# Fitting a minibinder to a phosphogluconate dehydrogenase domain

This site mixes a β-strand with helices bearing both greasy and acidic side chains. A binder has to cover nonpolar surface there without leaving polar groups buried and unpartnered. The target was a Paenibacillaceae phosphogluconate dehydrogenase (decarboxylating) C-terminal domain-containing protein. All structures and binding outcomes here were computed, not measured.

Target: MAAKQAIVCALMQGPEADYEAGERIAREMYAPVMRAHRITVEQMAVLEPAMAETVGAMMATVLGEAMEEAVSRGVPYEAAKDFMLGHINIELAIVFEKVNPFSDACLVAIEYGRKAMIKEGWRELFRPESIREQIDIMLHPEKLQALKAEG

Starting 73-residue binder: SRFLVPPERLFSSLVELKILDDDGESRFAFASSSGRPRVLSVEIDPDDRDIADIEYLNRDGEVRTIRVRLPPR

Computed backbone of the complex, before any changes:
């Protein structure tokens, strides 16, 4: 785990001069640091939990589950793993690095998958009231179990 | 409720560094987030209120301590 990482930093309270000290401390704690991005506290909550955990970590577990489903249907484990990771690397390059676009056939599969797997209105997760609920449940995980039992 | 929560309750990657003065007022409050580091303790030097010793888990899971000078009030 020697790779450099990007960090995000926010001054929660106090004089503006405190920001530089805070970033310096963070750079030492997270070393090695590639770059630091200054954001607001509210922007921090959009990134964590909403973007990185509620969406990002959840979707990563779905990818792992898709690989396991292929294995359960007879695909050798190492083949399924290698195929999944290889395709994800290509797909991330398409989405984030602006390389060649998806093929037309792949676009149809994406649309089918979105309709099959993604609840309409999912972007509501980024509204302040939803982020507050996410944080509350993460702090009080028993509330998540109660919601599942009632739902 | 606020979006800011002590790291041990919310995420292992989110670090809130909150230091109070003797009157309970905020001396220093900073949030940062990345990989795995986690603050374990903060102790103010008994002879110099502008110096803090911060103990934390680094990204490799090793305990480290840094000694930092906070901006003077």
């Amino acid at each position: 785990m020697a790779a450099k990482q990007a960090i995000v930093c926010a001054l929660m309270q106090g004089p503006e001069a405190d920001y530089e000290a805070g970033e310096r401390i963070a750079r030492e704690m997270y070393a090695p640091v590639m770059r630091a991005h200054r954001i607001t506290v509210e922007q921090m909550a959009v990134l964590e939990p909403a973007m990185a955990e509620t969406v990002g970590a959840m979707m990563a577990t779905v990818l792992g589950e898709a690989m396991e489903e292929a294995v359960s249907r007879g695909v050798p484990y190492e083949a399924a793993k290698d195929f999944m990771l290889g395709h994800i690397n290509i797909e991330l390059a398409i989405v984030f690095e602006k390389v060649n676009p998806f093929s037309d056939a792949c676009l149809v599969a994406i649309e089918y998958g979105r309709k099959a797997m993604i609840k309409e209105g999912w972007r509501e997760l980024f509204r302040p009231e939803s982020i507050r609920e996410q944080i509350d449940i993460m702090l009080h995980p028993e509330k998540l179990q109660a919601l599942k039992a009632e739902g | 409720s606020r979006f800011l929560v002590p790291p041990e309750r919310l995420f292992s990657s989110l670090v809130e560094l909150k230091i109070l003065d003797d009157d309970g007022e905020s001396r220093f409050a900073f949030a940062s987030s990345s990989g795995r580091p986690r603050v374990l303790s903060v102790e103010i030097d008994p002879d110099d209120r502008d110096i803090a010793d911060i103990e934390y888990l680094n990204r490799d899971g090793e305990v480290r301590t840094i000694r930092v000078r906070l901006p003077p009030r």

## Round 1: Ala29→Tyr + Phe30→Met + Ser32→Gly

With these edits, the binder was predicted to rank far above the start, which could not be placed reliably. Its third strand now paired with the target's strand. Binder Tyr29 made backbone hydrogen bonds with target Ala10 and lay against Met12, Val41 and Met44, while binder Met30 met target Ala26 and Tyr30. Gly32 only grazed the surface. This became the current lead.

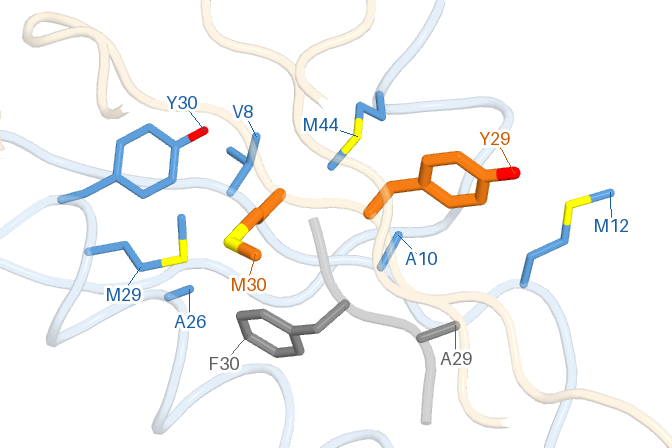
Phe30→Met and Ala29→Tyr near target Ala10, Met12 and Tyr30, with the old binder overlaid on the new pose, old side chains gray, new ones orange and target residues blue. Each close-up shows one of several predicted models, with close polar atoms joined by dashes; the text goes by what most predictions agree on, which may be fewer bonds.

## Round 2: Tyr29→Ala + Met30→Phe

The sequence with these reversals was predicted to bind far more loosely, and no dependable pose remained. Binder Gly32 alone was therefore insufficient: Tyr29, Met30 or both were apparently needed.

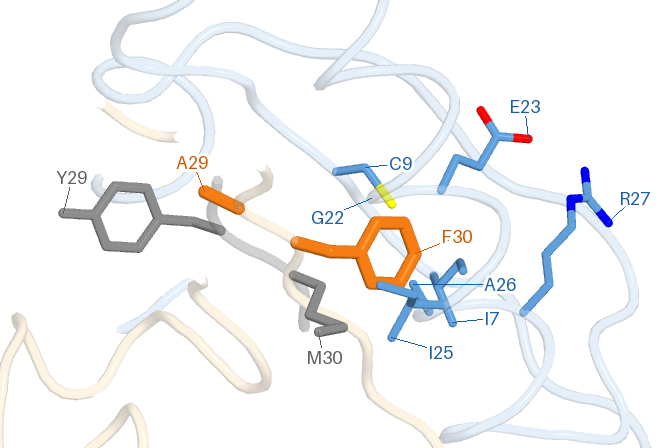
Met30→Phe and Tyr29→Ala overlaid on the earlier pose, near target Ile7, Cys9 and Ala26.

## Round 3: Leu17→Ser + Arg27→Met + Ser34→Leu

These edits sharply lowered predicted binding. Binder Met27 kept the backbone pairing with target Met12 and Gln13 but lost arginine's hydrogen bond to Gln13, and Leu34 added packing on target Gln5. Binder Ser17 gave up leucine's hydrophobic contact with target Ile25, a plausible but unisolated cost.

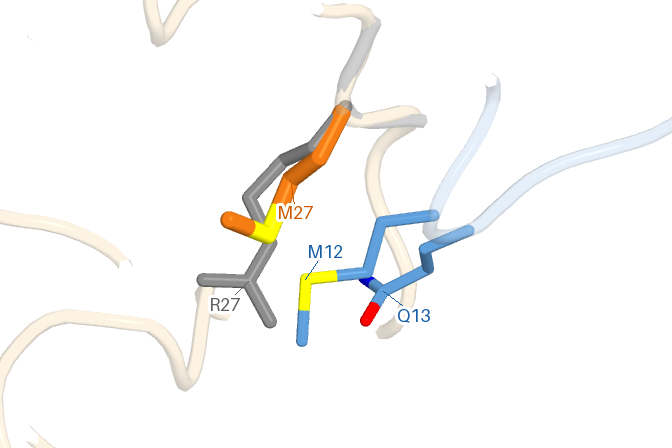
Arg27→Met beside target Met12 and Gln13.

## Round 4: Ser12→Asn + Phe28→Leu

This variant was predicted to bind less strongly. Binder Ser12's hydrogen bonds to target Glu48 and Glu53 disappeared. Binder Phe28 had spanned target Cys9, Ala10, Leu11, Tyr19 and Gly22, whereas leucine reached only Gly22. Either loss could have mattered.

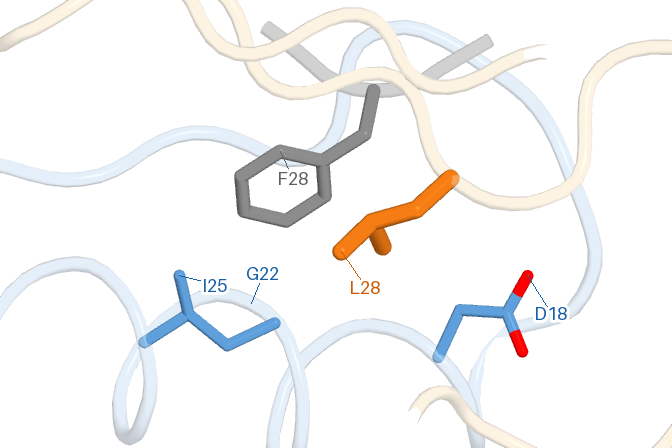
Phe28→Leu near target Asp18, Gly22 and Ile25, with the old binder overlaid on the new pose.

## Round 5: Glu25→Met

Modelled engagement with the target weakened. Either binder residue hydrogen-bonded to target Gln13 through its backbone, so the local contacts did not explain the drop. Farther away, binder Ile66 lost touch with target Ile25.

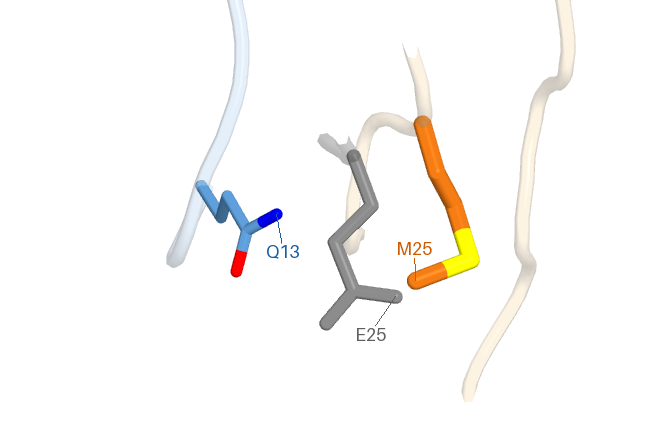
Glu25→Met beside target Gln13.

## Round 6: Phe28→Met

With Met28, the binder was predicted to rank far below the current lead. Methionine still touched target Leu11, Tyr19 and Gly22, but not the strand residues Cys9 and Ala10. Binder Phe11 also left target Ile135 and Met138, suggesting that the binder had shifted.

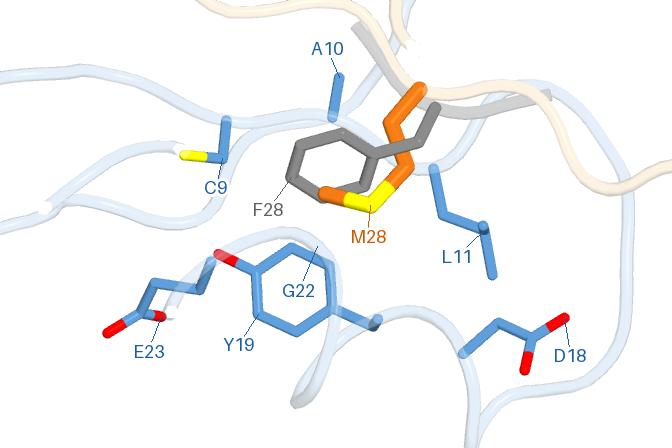
Phe28→Met among target Cys9, Leu11, Tyr19 and Gly22.

## Round 7: Phe28→Val

The Val28 sequence was predicted to bind about as tightly as the current lead, which stayed in place. Valine reached only target Tyr19 and Gly22, so lost packing alone could not explain methionine's result. Valine's preference for β-strands may have compensated, as may new contacts such as binder Leu4 on target Ile25.

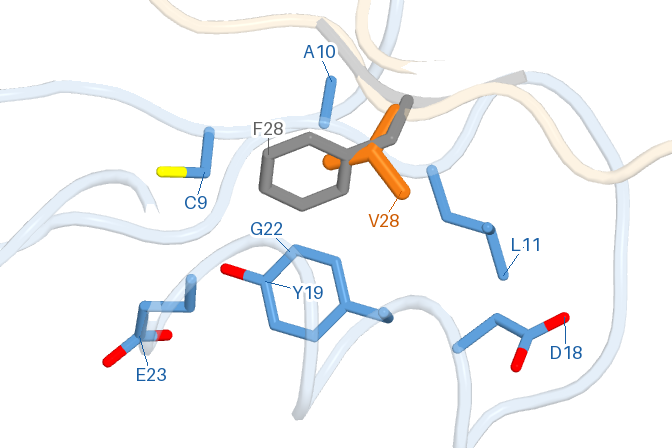
Phe28→Val near target Tyr19 and Gly22.

## Round 8: Phe11→Leu + Ala31→Val

This pair lowered predicted binding. Binder Val31 kept its backbone pairing with target Val8 and added packing there. Binder Phe11 had covered target Glu48, Pro49, Ile135 and Met138, but leucine retained only Met138. That patch may suit a broad ring, although the edits were not separated.

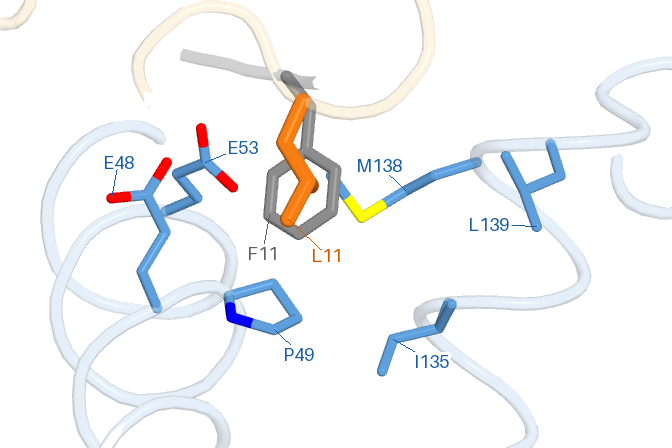
Phe11→Leu near target Pro49, Ile135 and Met138.

## Round 9: Ser26→Lys

The Lys26 variant was expected to bind far less strongly, and could no longer be placed with confidence. Binder Ser26 had nestled against target Asp18 and hydrogen-bonded to it. Lysine offered a complementary charge, but was presumably too long for a spot suited to a short hydroxyl.

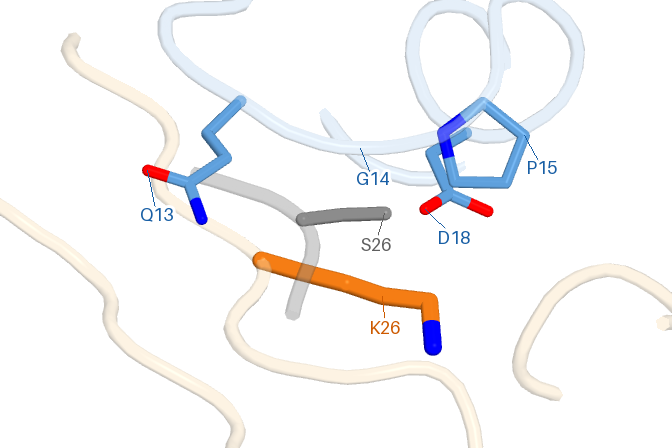
Ser26→Lys near target Gln13, Pro15 and Asp18.

## Round 10: Ser33→Glu

Predicted engagement with the target strengthened, making this the current lead. Binder Glu33 kept hydrogen bonds to target Gln5 and the Ala6 backbone, though its backbone-to-backbone pairing with Ala6 lapsed. It also packed against both, so added reach may have helped more than charge.

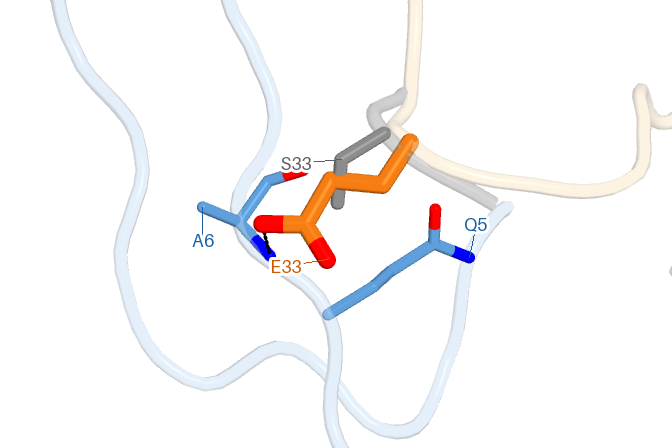
Ser33→Glu beside target Gln5 and Ala6.

## Round 11: Leu14→Val + Arg36→Thr

With this pair, the binder ranked above the current lead in predicted binding, and replaced it. Binder residue 14 moved its packing from target Met44 to Glu48, while residue 36 only brushed target Tyr30 before and after. Binder Pro71 gained contact with target Asp18. These small shifts gave no clear explanation.

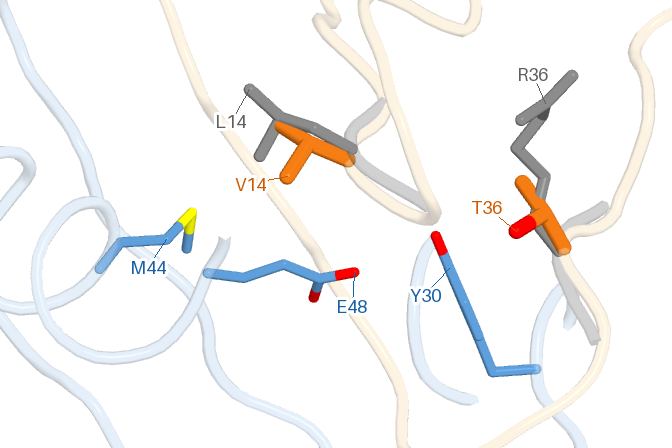
Leu14→Val and Arg36→Thr with target Tyr30, Met44 and Glu48.

## Round 12: Asn58→Gln

The Gln58 sequence was predicted to bind more loosely. Binder Asn58 had no lasting target contact, whereas the longer amide reached the backbone of target Glu28. An extra hydrogen bond need not repay the cost of shedding water and ordering a side chain, though the cause here was unclear.

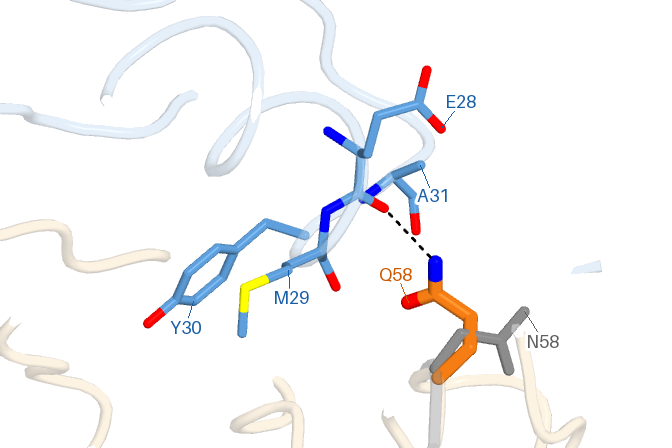
Asn58→Gln near target Glu28 and Met29.

## Round 13: Phe11→Tyr + Ser12→Gly + Ser13→Asp + Gly35→Phe

Together these edits raised predicted binding and were carried forward. Binder Tyr11 kept a ring on target Pro49 and Ile135 and added a hydrogen bond to the Glu48 backbone. Binder Gly12 surrendered serine's bonds to target Glu48 and Glu53, Asp13 put negative charge near those same acids, and Phe35 made only glancing contact. Tyrosine was a plausible contributor, but no edit was isolated.

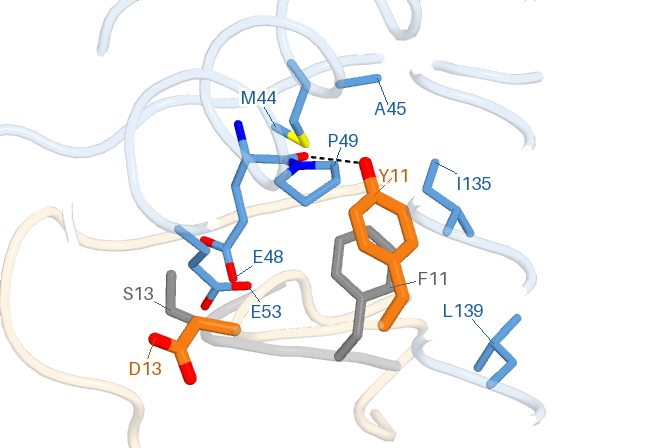
Phe11→Tyr and Ser13→Asp near target Glu48, Pro49, Glu53 and Ile135.

## Round 14: Leu17→Phe + Arg27→Glu + Phe35→Tyr

This variant was predicted to bind less strongly. Binder Glu27 preserved the strand pairing and added a hydrogen bond to target Gln13, while Tyr35 stayed peripheral. Binder Phe17 touched target Met29 instead of Ile25, and Tyr11 lost its bond to target Glu48. As in round 3, replacing Leu17 accompanied a decline without being shown to cause it.

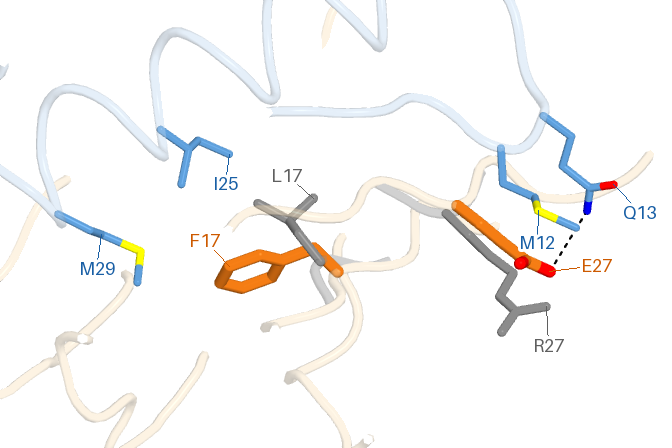
Arg27→Glu and Leu17→Phe with target Met12, Gln13, Ile25 and Met29.

## Round 15: Gly32→Ser

Computed engagement with the target weakened. Serine pressed on target Tyr30, which glycine had only skimmed, and binder Glu33 and Ser34 lost their backbone hydrogen bonds to target Gln5. Even a small side chain seemed to hold the end of the binder's strand away.

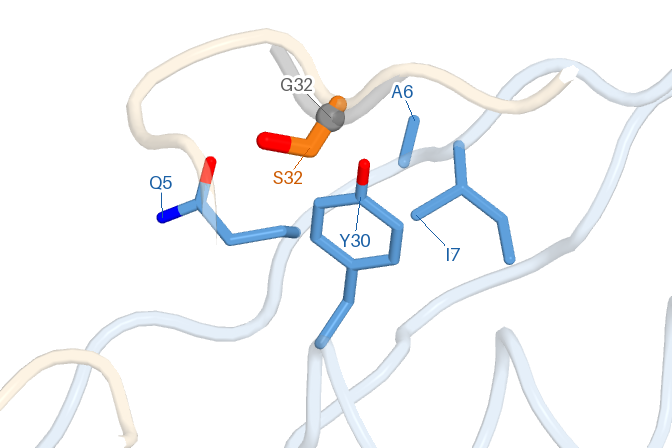
Gly32→Ser near target Gln5, Ile7 and Tyr30.

## Round 16: Gly12→Asn + Phe28→Trp + Tyr56→Gln + Arg59→Gln

With these edits, the binder was predicted to rank far below the current lead. Binder Asn12 gained hydrogen bonds to target Glu48 and Glu53, and Trp28 gained one to the target's Asp18 backbone. However, binder Tyr56's hold on target Glu28 and Met29 vanished, as did Arg59's on target Ala2 and Ala3. Those losses may have outweighed the gains, or tryptophan may have fitted poorly.

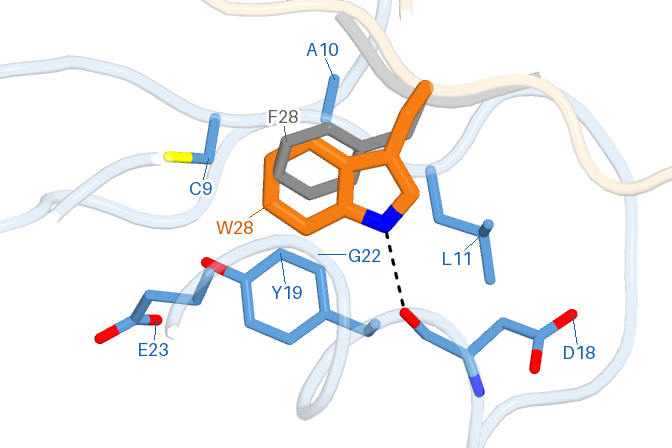
Phe28→Trp among target Cys9, Leu11, Asp18 and Tyr19.

## Round 17: Glu25→Ile + Ala31→Leu + Tyr56→Gly

This sequence was predicted to bind far more loosely. Binder Ile25 kept the backbone bond to target Gln13, and Leu31 added packing on target Val8, Met44 and Glu48. Binder Gly56 abandoned target Glu28 and Met29 and may also have destabilized its own strand. Replacing binder Glu25 had been unfavorable before, so the blame could be shared.

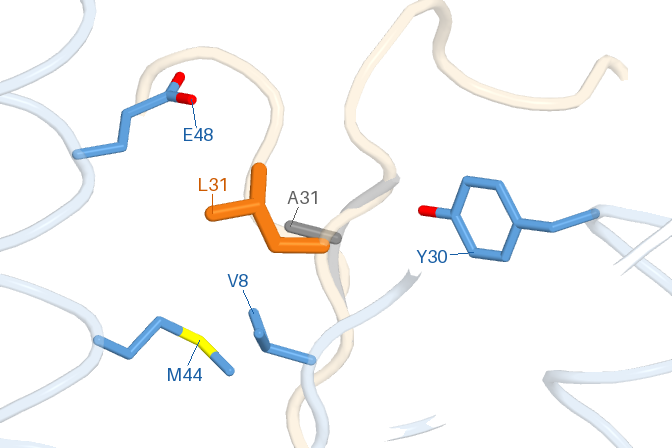
Ala31→Leu among target Val8, Met44 and Glu48.

## Round 18: Arg27→Ser + Ala31→Met

This pair kept predicted binding roughly steady and was not adopted. Binder Ser27 lost packing on target Gln13, while Met31 gained it on target Val8 and Glu48. Both kept their backbone pairing, which may matter more here than the side chains, unless opposing effects canceled.

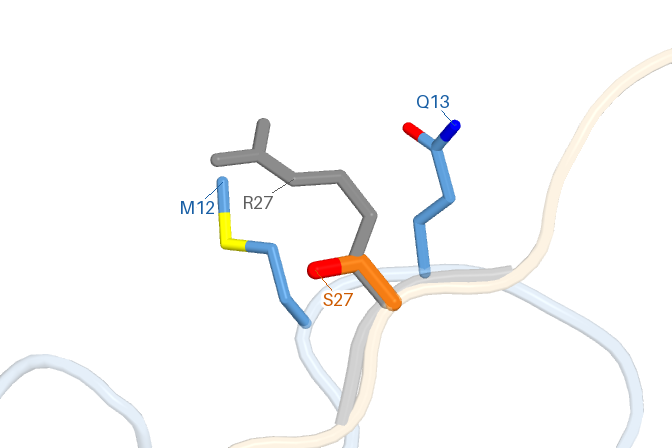
Arg27→Ser beside target Met12 and Gln13.

## The overall best design

The round 13 design, carrying the edits from rounds 1, 10, 11 and 13, ranked far above the start and had a confidently predicted interface.

Final sequence: SRFLVPPERLYGDVVELKILDDDGESRFYMAGESFTPRVLSVEIDPDDRDIADIEYLNRDGEVRTIRVRLPPR

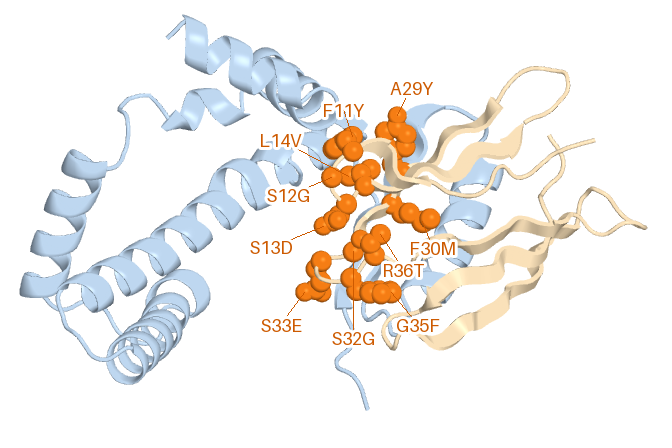
The final complex, with the target pale blue, the binder pale orange and side chains differing from the start as orange spheres.

## What this target wants

The predictions favored a binder strand that pairs through residues 27, 29, 31 and 33 with the target's strand from Ala6 to Gln13. Along it, they favored a small hydroxyl at 26 facing target Asp18, Phe or Val at 28, the hydrophobic Tyr29 and Met30 combination, glycine at 32 and glutamate at 33. Glu25 was also preferred, for unclear reasons.

Around that strand, the better-ranked designs had an aromatic residue at binder position 11 over target Pro49 and Ile135, Leu17 on target Ile25, and Tyr56 on target Glu28 and Met29. These were only ever changed alongside other edits, so their support is weaker.

The predictions argued against lysine at binder position 26, methionine at 25 or 28, serine at 32 and glutamine at 58. They favored preserving the close fit of the paired strands over adding contacts for their own sake.